The target is an isochorismatase-like domain-containing protein from Eubacteriales.

Target sequence: MSTQKSALVVVDYQKDFVDGALGFPGAELLDDKIAARIDREQGEVIFTFDTHGGDYMTRAEGKLLPVPHCMKGSSGWAFYGKTAEKKPDKFFEKPTFGSLELANYLREQKFDRVELCGLVSHICVISNAALAKAALPEAEIVVDARLTDGYDKKLHEAALDILENLHITVTNREKTTNA

Starting antibody Fv, numbered sequentially along each chain: VH: EVQLVESGGGLIQPGGSLRLSCVVSGFTISMSLISWIRQAPGKGLEWVSVITINGYKKYADSVKGRFTISRDSSQNTLYLQMNSLRAEDTAVYYCARDWGGLDAWGQGTLVTVSS VL: DIQMTQSPSPLSASVGDRVTITCQASQDIIYELNWYQQKPGKAPKLLIHDAKNLEAGVPSRFSGSGSGTDFTFTISSLQPEDIATYYCQQWNTIPATFGGGTKVEIK

Folding the sequences together gives this model.
Amino acid sequence: MSTQKSALVVVDYQKDFVDGALGFPGAELLDDKIAARIDREQGEVIFTFDTHGGDYMTRAEGKLLPVPHCMKGSSGWAFYGKTAEKKPDKFFEKPTFGSLELANYLREQKFDRVELCGLVSHICVISNAALAKAALPEAEIVVDARLTDGYDKKLHEAALDILENLHITVTNREKTTNA
Amino acid sequence: EVQLVESGGGLIQPGGSLRLSCVVSGFTISMSLISWIRQAPGKGLEWVSVITINGYKKYADSVKGRFTISRDSSQNTLYLQMNSLRAEDTAVYYCARDWGGLDAWGQGTLVTVSS
Amino acid sequence: DIQMTQSPSPLSASVGDRVTITCQASQDIIYELNWYQQKPGKAPKLLIHDAKNLEAGVPSRFSGSGSGTDFTFTISSLQPEDIATYYCQQWNTIPATFGGGTKVEIK
Repeated sequence: MSTQKSALVVVDYQKDFVDGALGFPGAELLDDKIAARIDREQGEVIFTFDTHGGDYMTRAEGKLLPVPHCMKGSSGWAFYGKTAEKKPDKFFEKPTFGSLELANYLREQKFDRVELCGLVSHICVISNAALAKAALPEAEIVVDARLTDGYDKKLHEAALDILENLHITVTNREKTTNA
Repeated sequence: EVQLVESGGGLIQPGGSLRLSCVVSGFTISMSLISWIRQAPGKGLEWVSVITINGYKKYADSVKGRFTISRDSSQNTLYLQMNSLRAEDTAVYYCARDWGGLDAWGQGTLVTVSS
Repeated sequence: DIQMTQSPSPLSASVGDRVTITCQASQDIIYELNWYQQKPGKAPKLLIHDAKNLEAGVPSRFSGSGSGTDFTFTISSLQPEDIATYYCQQWNTIPATFGGGTKVEIK
């Protein structure tokens, strides 16, 4: 076995993105799959949390999306379901889609492989996958299509296409289009 | 000015169906959480249903399987399809915007389920 | 479902009295509780969100406090226009249940 240093990044699998303020049908179906994937990870498990405070509505994001969500300490900020019961080795709170702190950590740790899962495929997952690729240009960056989803299915498929074009490995993808 | 206007209430026999509408103005339904709340005559408030901005639908147990919440963003309108109506569904039905609390309410539409 | 128990119900007080309404949740709801006022024949009006935050335009004689399972709504000096039924509502867990209401009357 090679001595490969690996991380699994679980992006924003928080109640507000599953069945809360910004929840969408099907997001809850990832819980068992992500929880099982965490149980199989032999490297580091890292969580990211979208995190806002009482000033959300005055911030740039709040002006464009005037829906308070993932407020620190609220029920919607917590991770969802069985995945919430798992213990990460590290976690990062972020006020926007991508996390510079995560990217810096990945670069400093010099991981050989980083896999990302969670929500939303076409927003926070693709953002952090791109940051991981920038932080570790020689590492294998992976997204398992069965461990991510989005509320806009056209954007979901476009995000998977863009990930592949960024030389990010997309596994378990089923592409049955009429194109 | 934020306004919500319910319509579609009326008298119906048990087992019947009604569709309630809530037309909103002063804000975009596609960027808002909106709930149905009901109040039986002389009784308290009961939460009925909500649809999230990305289409997740939730129902009170008392209406689950009989009521369906939906919306039409092009018409800025929320709907409540009520099937298999029972006498205990008799109430004034409100739609209300949730912006960290139900901060804007319609005036309600009365549904009476009676033989 | 989370049960919300309001007390007292009903309540009679004199103009100028301090009025206190309590709301108890059957489980921990953090701070995720709202207070509404409903006058006869009218839709409810949100007064306080998230236990203690006064809505814009709501008079300062209204206040809220509490966290966890025990919450308090106070009118520091009751006015004639405050005759109404007051409801608490938790929004921690769907269904977002209301308390049974407290009708406030002038004696």

Every structure and every verdict on binding here was computed, not measured.

The first trial evaluated heavy-chain L33Y with light-chain Y31D, and the result was predicted to bind far more loosely than the starting design. The CDR-H1 leucine had rested on target A21, and the CDR-L1 tyrosine on target G73. The variant had no reliable pose, so crowding by the new ring and loss of the old one were both only possible explanations.

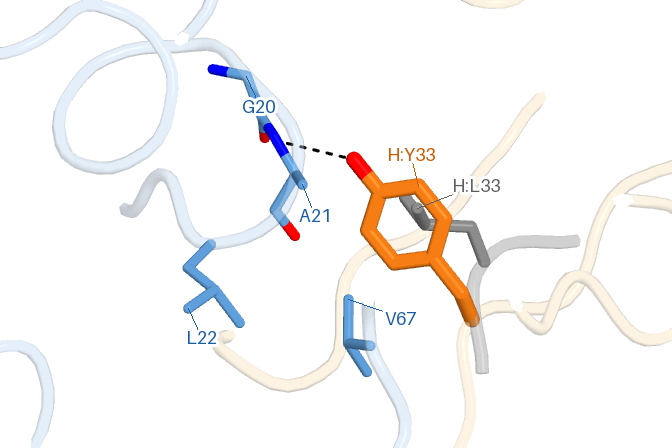
Heavy-chain L33Y near target A21, L22 and V67, with the old side chain gray, the new one orange and target residues blue. Here and below, any dashes link polar atoms that lie close in one sampled model; a bond that most other predictions lack is treated as absent in the text.

Heavy-chain Y56N with K58N, both in CDR-H2, was flagged as probably far looser than the incumbent, the best design so far. The tyrosine had covered target D19, G23 and F24, while the lysine only grazed D19. No dependable complex emerged, perhaps because the smaller, polar asparagine could not replace the ring's packing.

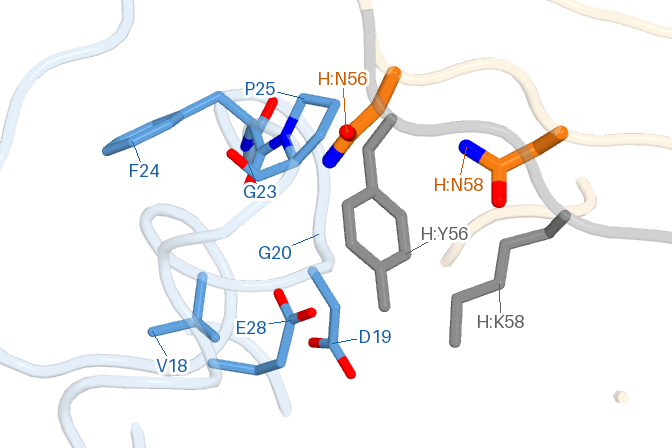
Heavy-chain Y56N and K58N near target D19, G23 and F24.

The bottom line on heavy-chain M31I with T52W was much poorer predicted binding. The methionine in CDR-H1 had lain against target L65, and the threonine in CDR-H2 had hydrogen-bonded to the backbone of target G23. The variant could not be placed reliably. A threonine that close to the target's main chain may have left little room for tryptophan.

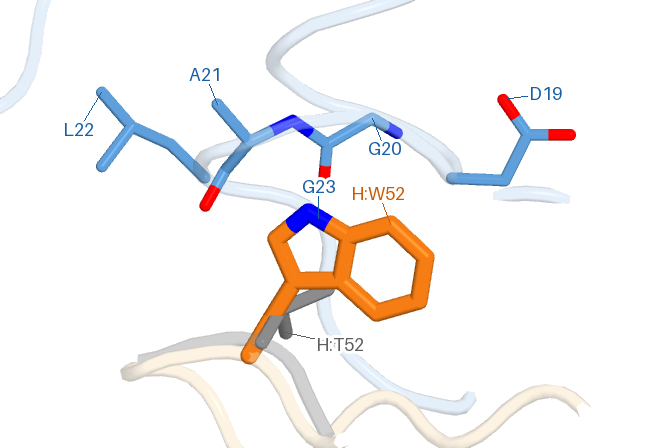
Heavy-chain T52W, overlaid on the earlier design's pose, near target A21, L22 and G23.

Heavy-chain L33Y with K58L was expected to make binding much weaker. The edits replaced the leucine on target A21 and removed a positive charge near target D19, and the pose was uncertain. Tyrosine at heavy-chain 33 had now fared badly with two different partners, which cast suspicion on its bulk without isolating it.

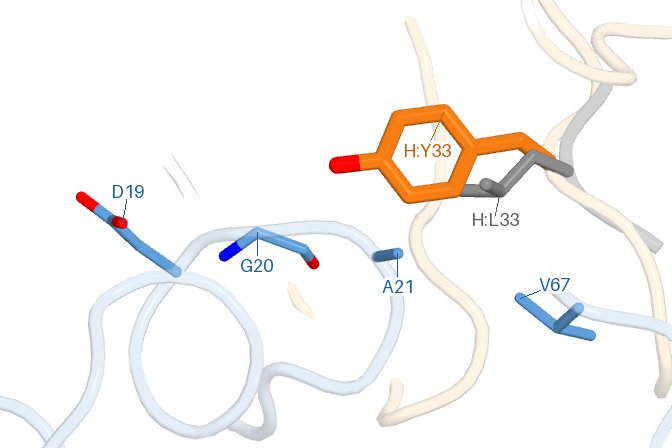
Heavy-chain L33Y, overlaid on the earlier design's pose, near target G20, A21 and V67.

With heavy-chain T52V and Y56N, predicted binding suffered badly. Valine has nearly threonine's shape but no hydroxyl to offer the backbone of target G23. The ring over target D19, G23 and F24 went at the same time, and no convincing pose was available to separate the two effects.

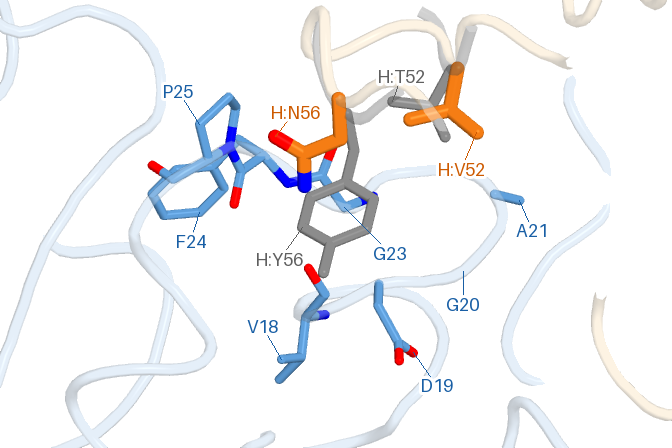
Heavy-chain T52V and Y56N, overlaid on the earlier design's pose, near target D19, G23 and F24.

Heavy-chain N54I with Y56L gave a binder predicted to be far looser than the incumbent. The CDR-H2 asparagine had hydrogen-bonded to the backbone of target L22 and touched F24 and Y151, beside the tyrosine on target G23 and F24. Both positions became aliphatic, but without a trustworthy pose the cause stayed unclear.

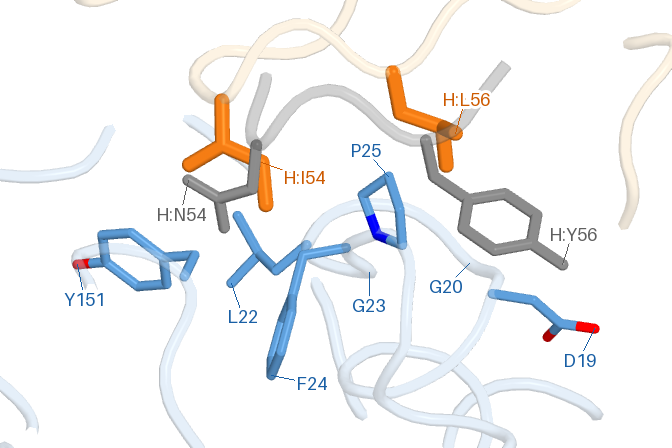
Heavy-chain N54I and Y56L near target L22, G23, F24 and Y151.

Heavy-chain I53P with light-chain Y31W was flagged as probably far tighter than the incumbent. The CDR-H2 proline kept isoleucine's contact with target L22 but gave up V67, while the larger tryptophan ring extended from target G73 to S74. Elsewhere, heavy-chain T52 gained packing on target A21, heavy-chain W99 a hydrogen bond to the backbone of target P66, and light-chain I30 a contact with target S74, although heavy-chain N54 left target F24. Proline may have stiffened its loop, and tryptophan offered more surface, but neither was tested alone. Both were carried forward.

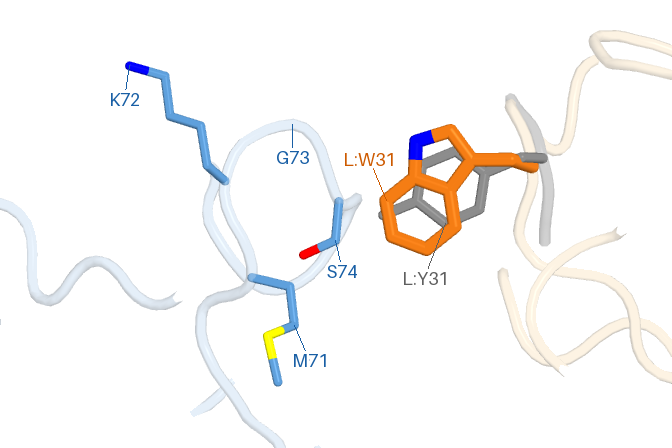
Light-chain Y31W near target M71, K72, G73 and S74.

For heavy-chain T52Q with W99Y, the bottom line was much poorer predicted binding. The threonine had fitted against target A21 and G23, while the CDR-H3 tryptophan had packed on target M57 and P66 and hydrogen-bonded to the latter's backbone. No reliable pose resulted. Glutamine and tyrosine can both donate hydrogen bonds, but presumably not with the same geometry.

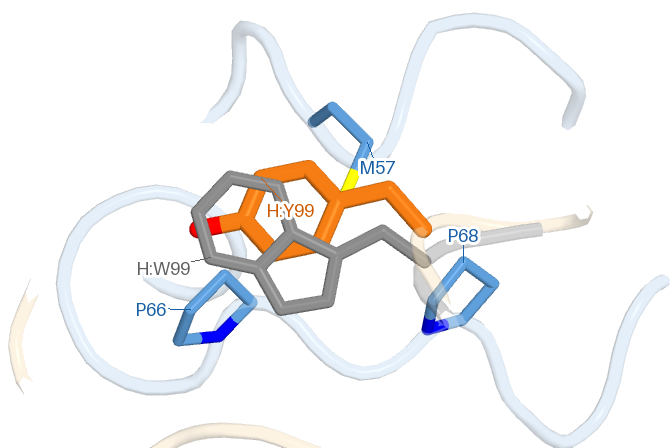
Heavy-chain W99Y near target M57, P66 and P68.

There was reason to expect much weaker binding from heavy-chain P53V with Y56T. Valine held target L22 and regained V67. Threonine traded the ring's packing across target D19, G23, F24 and P25 for hydrogen bonds to the backbone of G23 and F24. Those additions apparently did not repay the lost packing, the lost proline rigidity, or both.

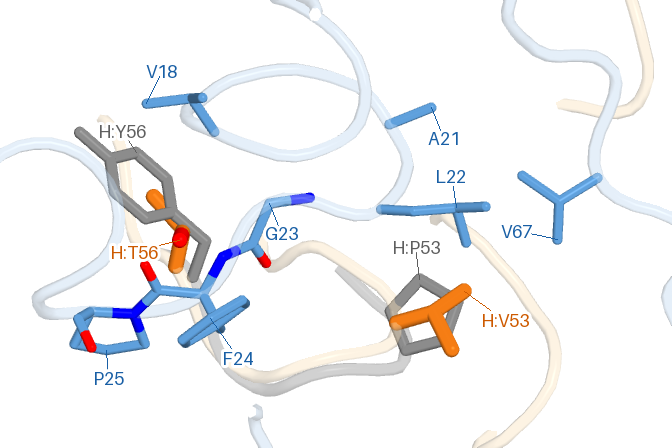
Heavy-chain P53V and Y56T near target L22, G23, F24 and V67.

Predicted binding also suffered heavily with heavy-chain S32F and N54M. The CDR-H1 serine had brushed target V67, but phenylalanine found no lasting contact. Methionine packed on target L22, F24 and Y151 in place of asparagine's hydrogen bond, and heavy-chain W99 lost its bond to target P66. The added ring may have disturbed the neighboring loops.

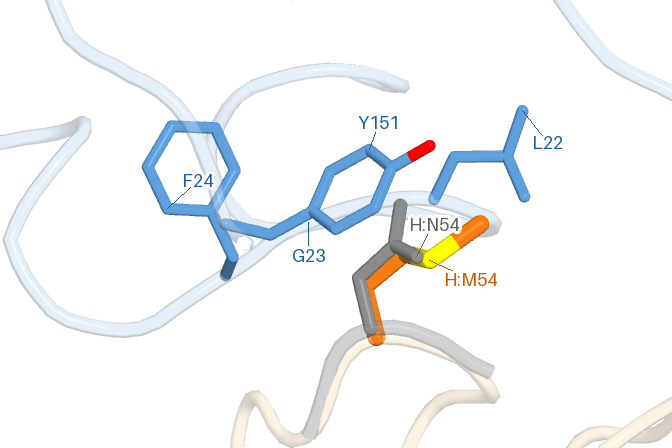
Heavy-chain N54M near target L22, F24 and Y151.

The next trial evaluated heavy-chain L33N with G55N, giving a binder predicted to be far looser than the incumbent. One edit put a polar amide where leucine had met the methyl group of target A21. The other added a side chain to a CDR-H2 glycine that skimmed target G23 and P25. Either could have hurt, and the pose was too uncertain to say which.

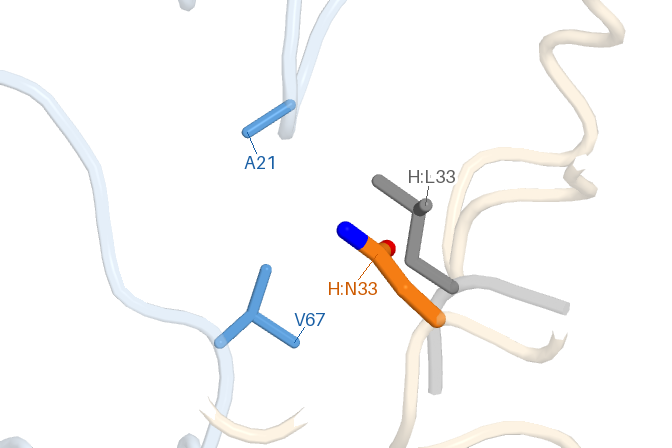
Heavy-chain L33N near target A21 and V67.

Heavy-chain M31I with Y56L was flagged as probably tighter than the incumbent. Isoleucine packed on target P66, whereas methionine had touched L65. Leucine kept tyrosine's contacts with target D19, G23, F24 and P25, suggesting that this patch needed nonpolar coverage more than aromaticity. Each edit had earlier appeared in a losing pair, so the partner edit or the background evidently mattered. Both joined the incumbent.

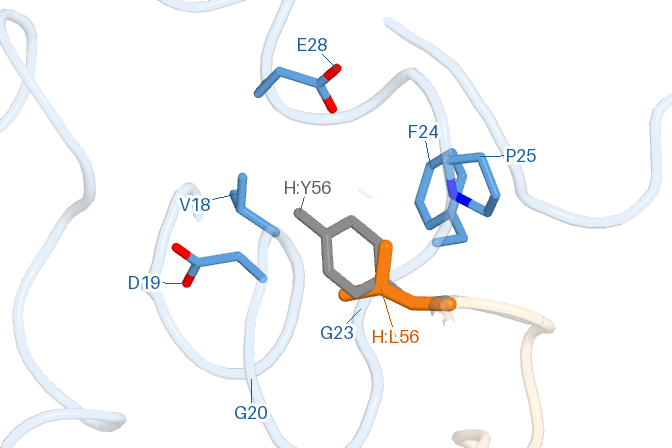
Heavy-chain Y56L near target D19, G23, F24 and P25.

The verdict on heavy-chain T52K with light-chain W31R was much poorer predicted binding. In this incumbent the tryptophan lay on target G53, G54 and M71, and the threonine still met target A21 and G23. Long, charged side chains seemed ill suited to these uncharged sites, though no dependable pose was found to show it.

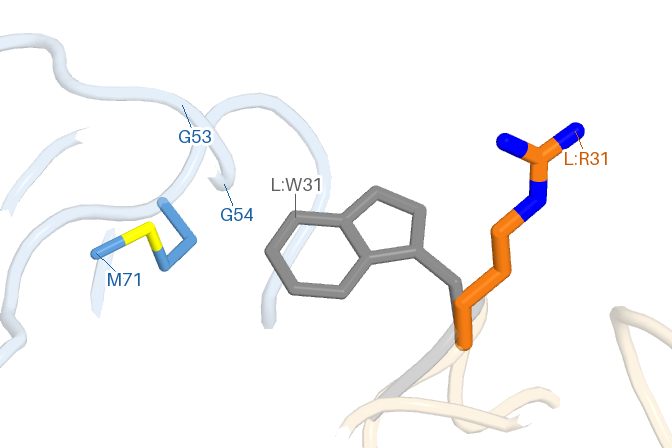
Light-chain W31R, overlaid on the earlier design's pose, near target G53, G54 and M71.

Heavy-chain S32W with T52I was expected to weaken binding greatly. A large ring replaced the serine at the edge of target V67, and isoleucine removed the hydroxyl beside target G23. The variant could not be placed with confidence. Every replacement of heavy-chain T52 had now lost this way, though always alongside another edit.

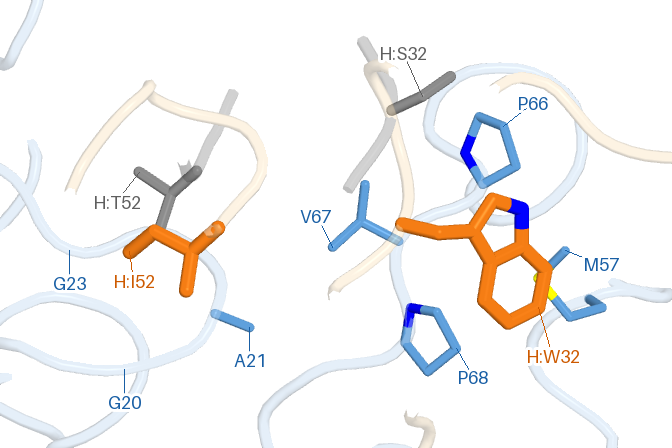
Heavy-chain S32W and T52I near target A21, G23, P66 and V67.

With heavy-chain I31V and S32F, predicted binding again suffered badly. Valine kept isoleucine's contact with target P66, and phenylalanine merely brushed P66 where serine had brushed V67. These small contact changes did not explain so large a drop, but the result fitted the pattern of losses with a bulky residue at heavy-chain 32.

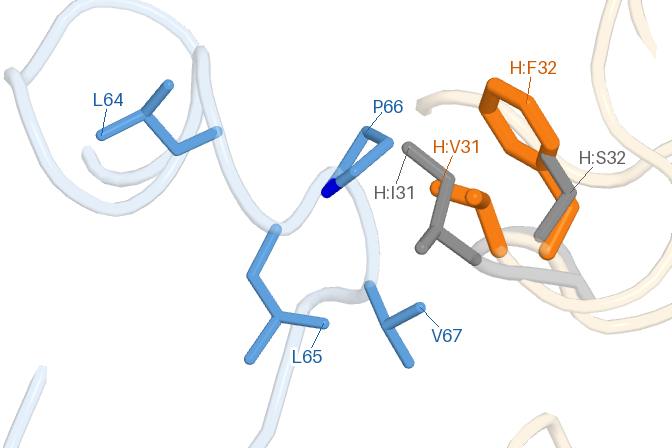
Heavy-chain I31V and S32F near target L65, P66 and V67.

Heavy-chain P53G with light-chain I94V produced a far looser predicted binder than the incumbent. Glycine lost proline's contact with target L22, and valine in CDR-L3 no longer reliably reached target G20. Both edits withdrew packing from the same target loop, and glycine probably made CDR-H2 more flexible too.

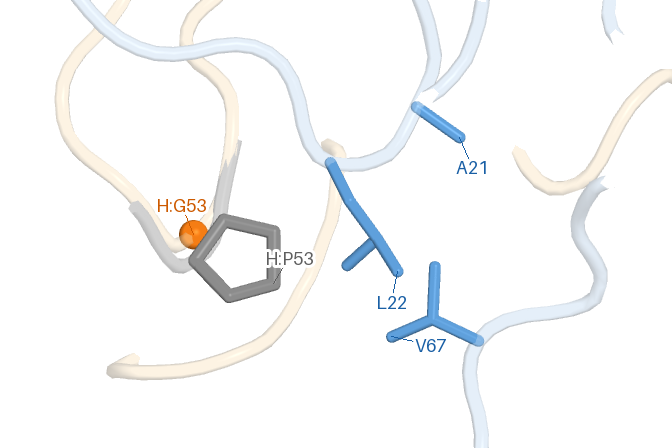
Heavy-chain P53G near target A21, L22 and V67.

Heavy-chain N54F with light-chain T93F was flagged as probably tighter than the incumbent. The heavy-chain ring packed on target L22 and Y151, giving up asparagine's backbone hydrogen bond. In CDR-L3, threonine had only grazed target S75, whereas phenylalanine spread across target K15, D19, G20, S75 and G76. Light-chain Q27 and N92 gained hydrogen bonds to target S75, while heavy-chain L56 lost target P25. The broader light-chain contact was a plausible source of the gain, but the edits were not separated. Both were kept.

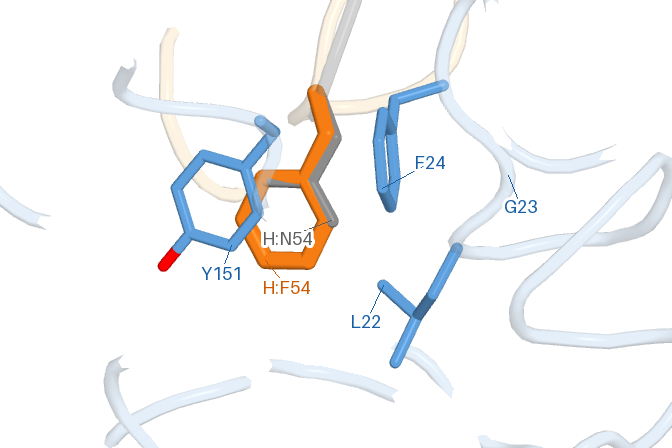
Heavy-chain N54F near target L22, F24 and Y151.

That variant was the best overall, predicted to bind far better than the start and with a confidently modelled interface. It carried heavy-chain M31I, I53P, N54F and Y56L, plus light-chain Y31W and T93F.

Final sequence: VH: EVQLVESGGGLIQPGGSLRLSCVVSGFTISISLISWIRQAPGKGLEWVSVITPFGLKKYADSVKGRFTISRDSSQNTLYLQMNSLRAEDTAVYYCARDWGGLDAWGQGTLVTVSS VL: DIQMTQSPSPLSASVGDRVTITCQASQDIIWELNWYQQKPGKAPKLLIHDAKNLEAGVPSRFSGSGSGTDFTFTISSLQPEDIATYYCQQWNFIPATFGGGTKVEIK

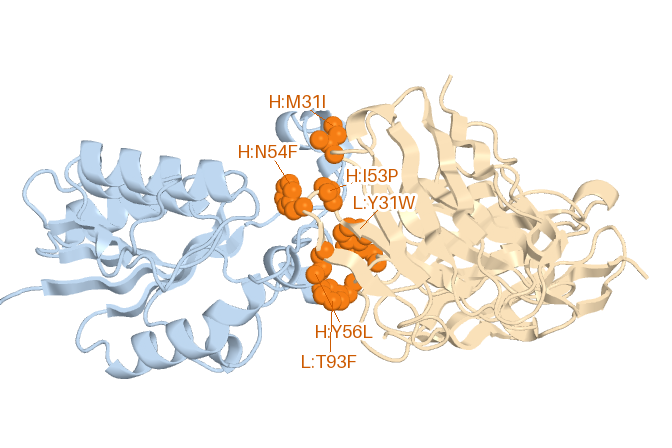
The final complex, with the target pale blue, the binder pale orange and side chains that differ from the start as orange spheres.

Around target D19 to F24, the predictions favored nonpolar packing with a small polar anchor. Heavy-chain T52 hydrogen-bonded to the backbone of target G23, while heavy-chain P53 and F54 covered target L22, with the ring also reaching Y151. Heavy-chain L56 lay across target D19, G23 and F24, heavy-chain K58 bonded to the backbone of target D19, and light-chain I94 met target G20 and A21.

Elsewhere they favored hydrophobic side chains, especially broad rings: heavy-chain I31 and W99 on target P66, light-chain W31 and W91 on target M71, and light-chain F93 over the helical residues around target D19 and S75. Target S75 also took polar partners, light-chain Q27 and N92.

Since all edits came in pairs, the cautions are inferences. The predictions favored keeping heavy-chain T52, L33 and W99, and avoiding bulk at heavy-chain 32, small polar residues at heavy-chain 56, charge at light-chain 31, and trimming the side chains that reached target G20 and L22.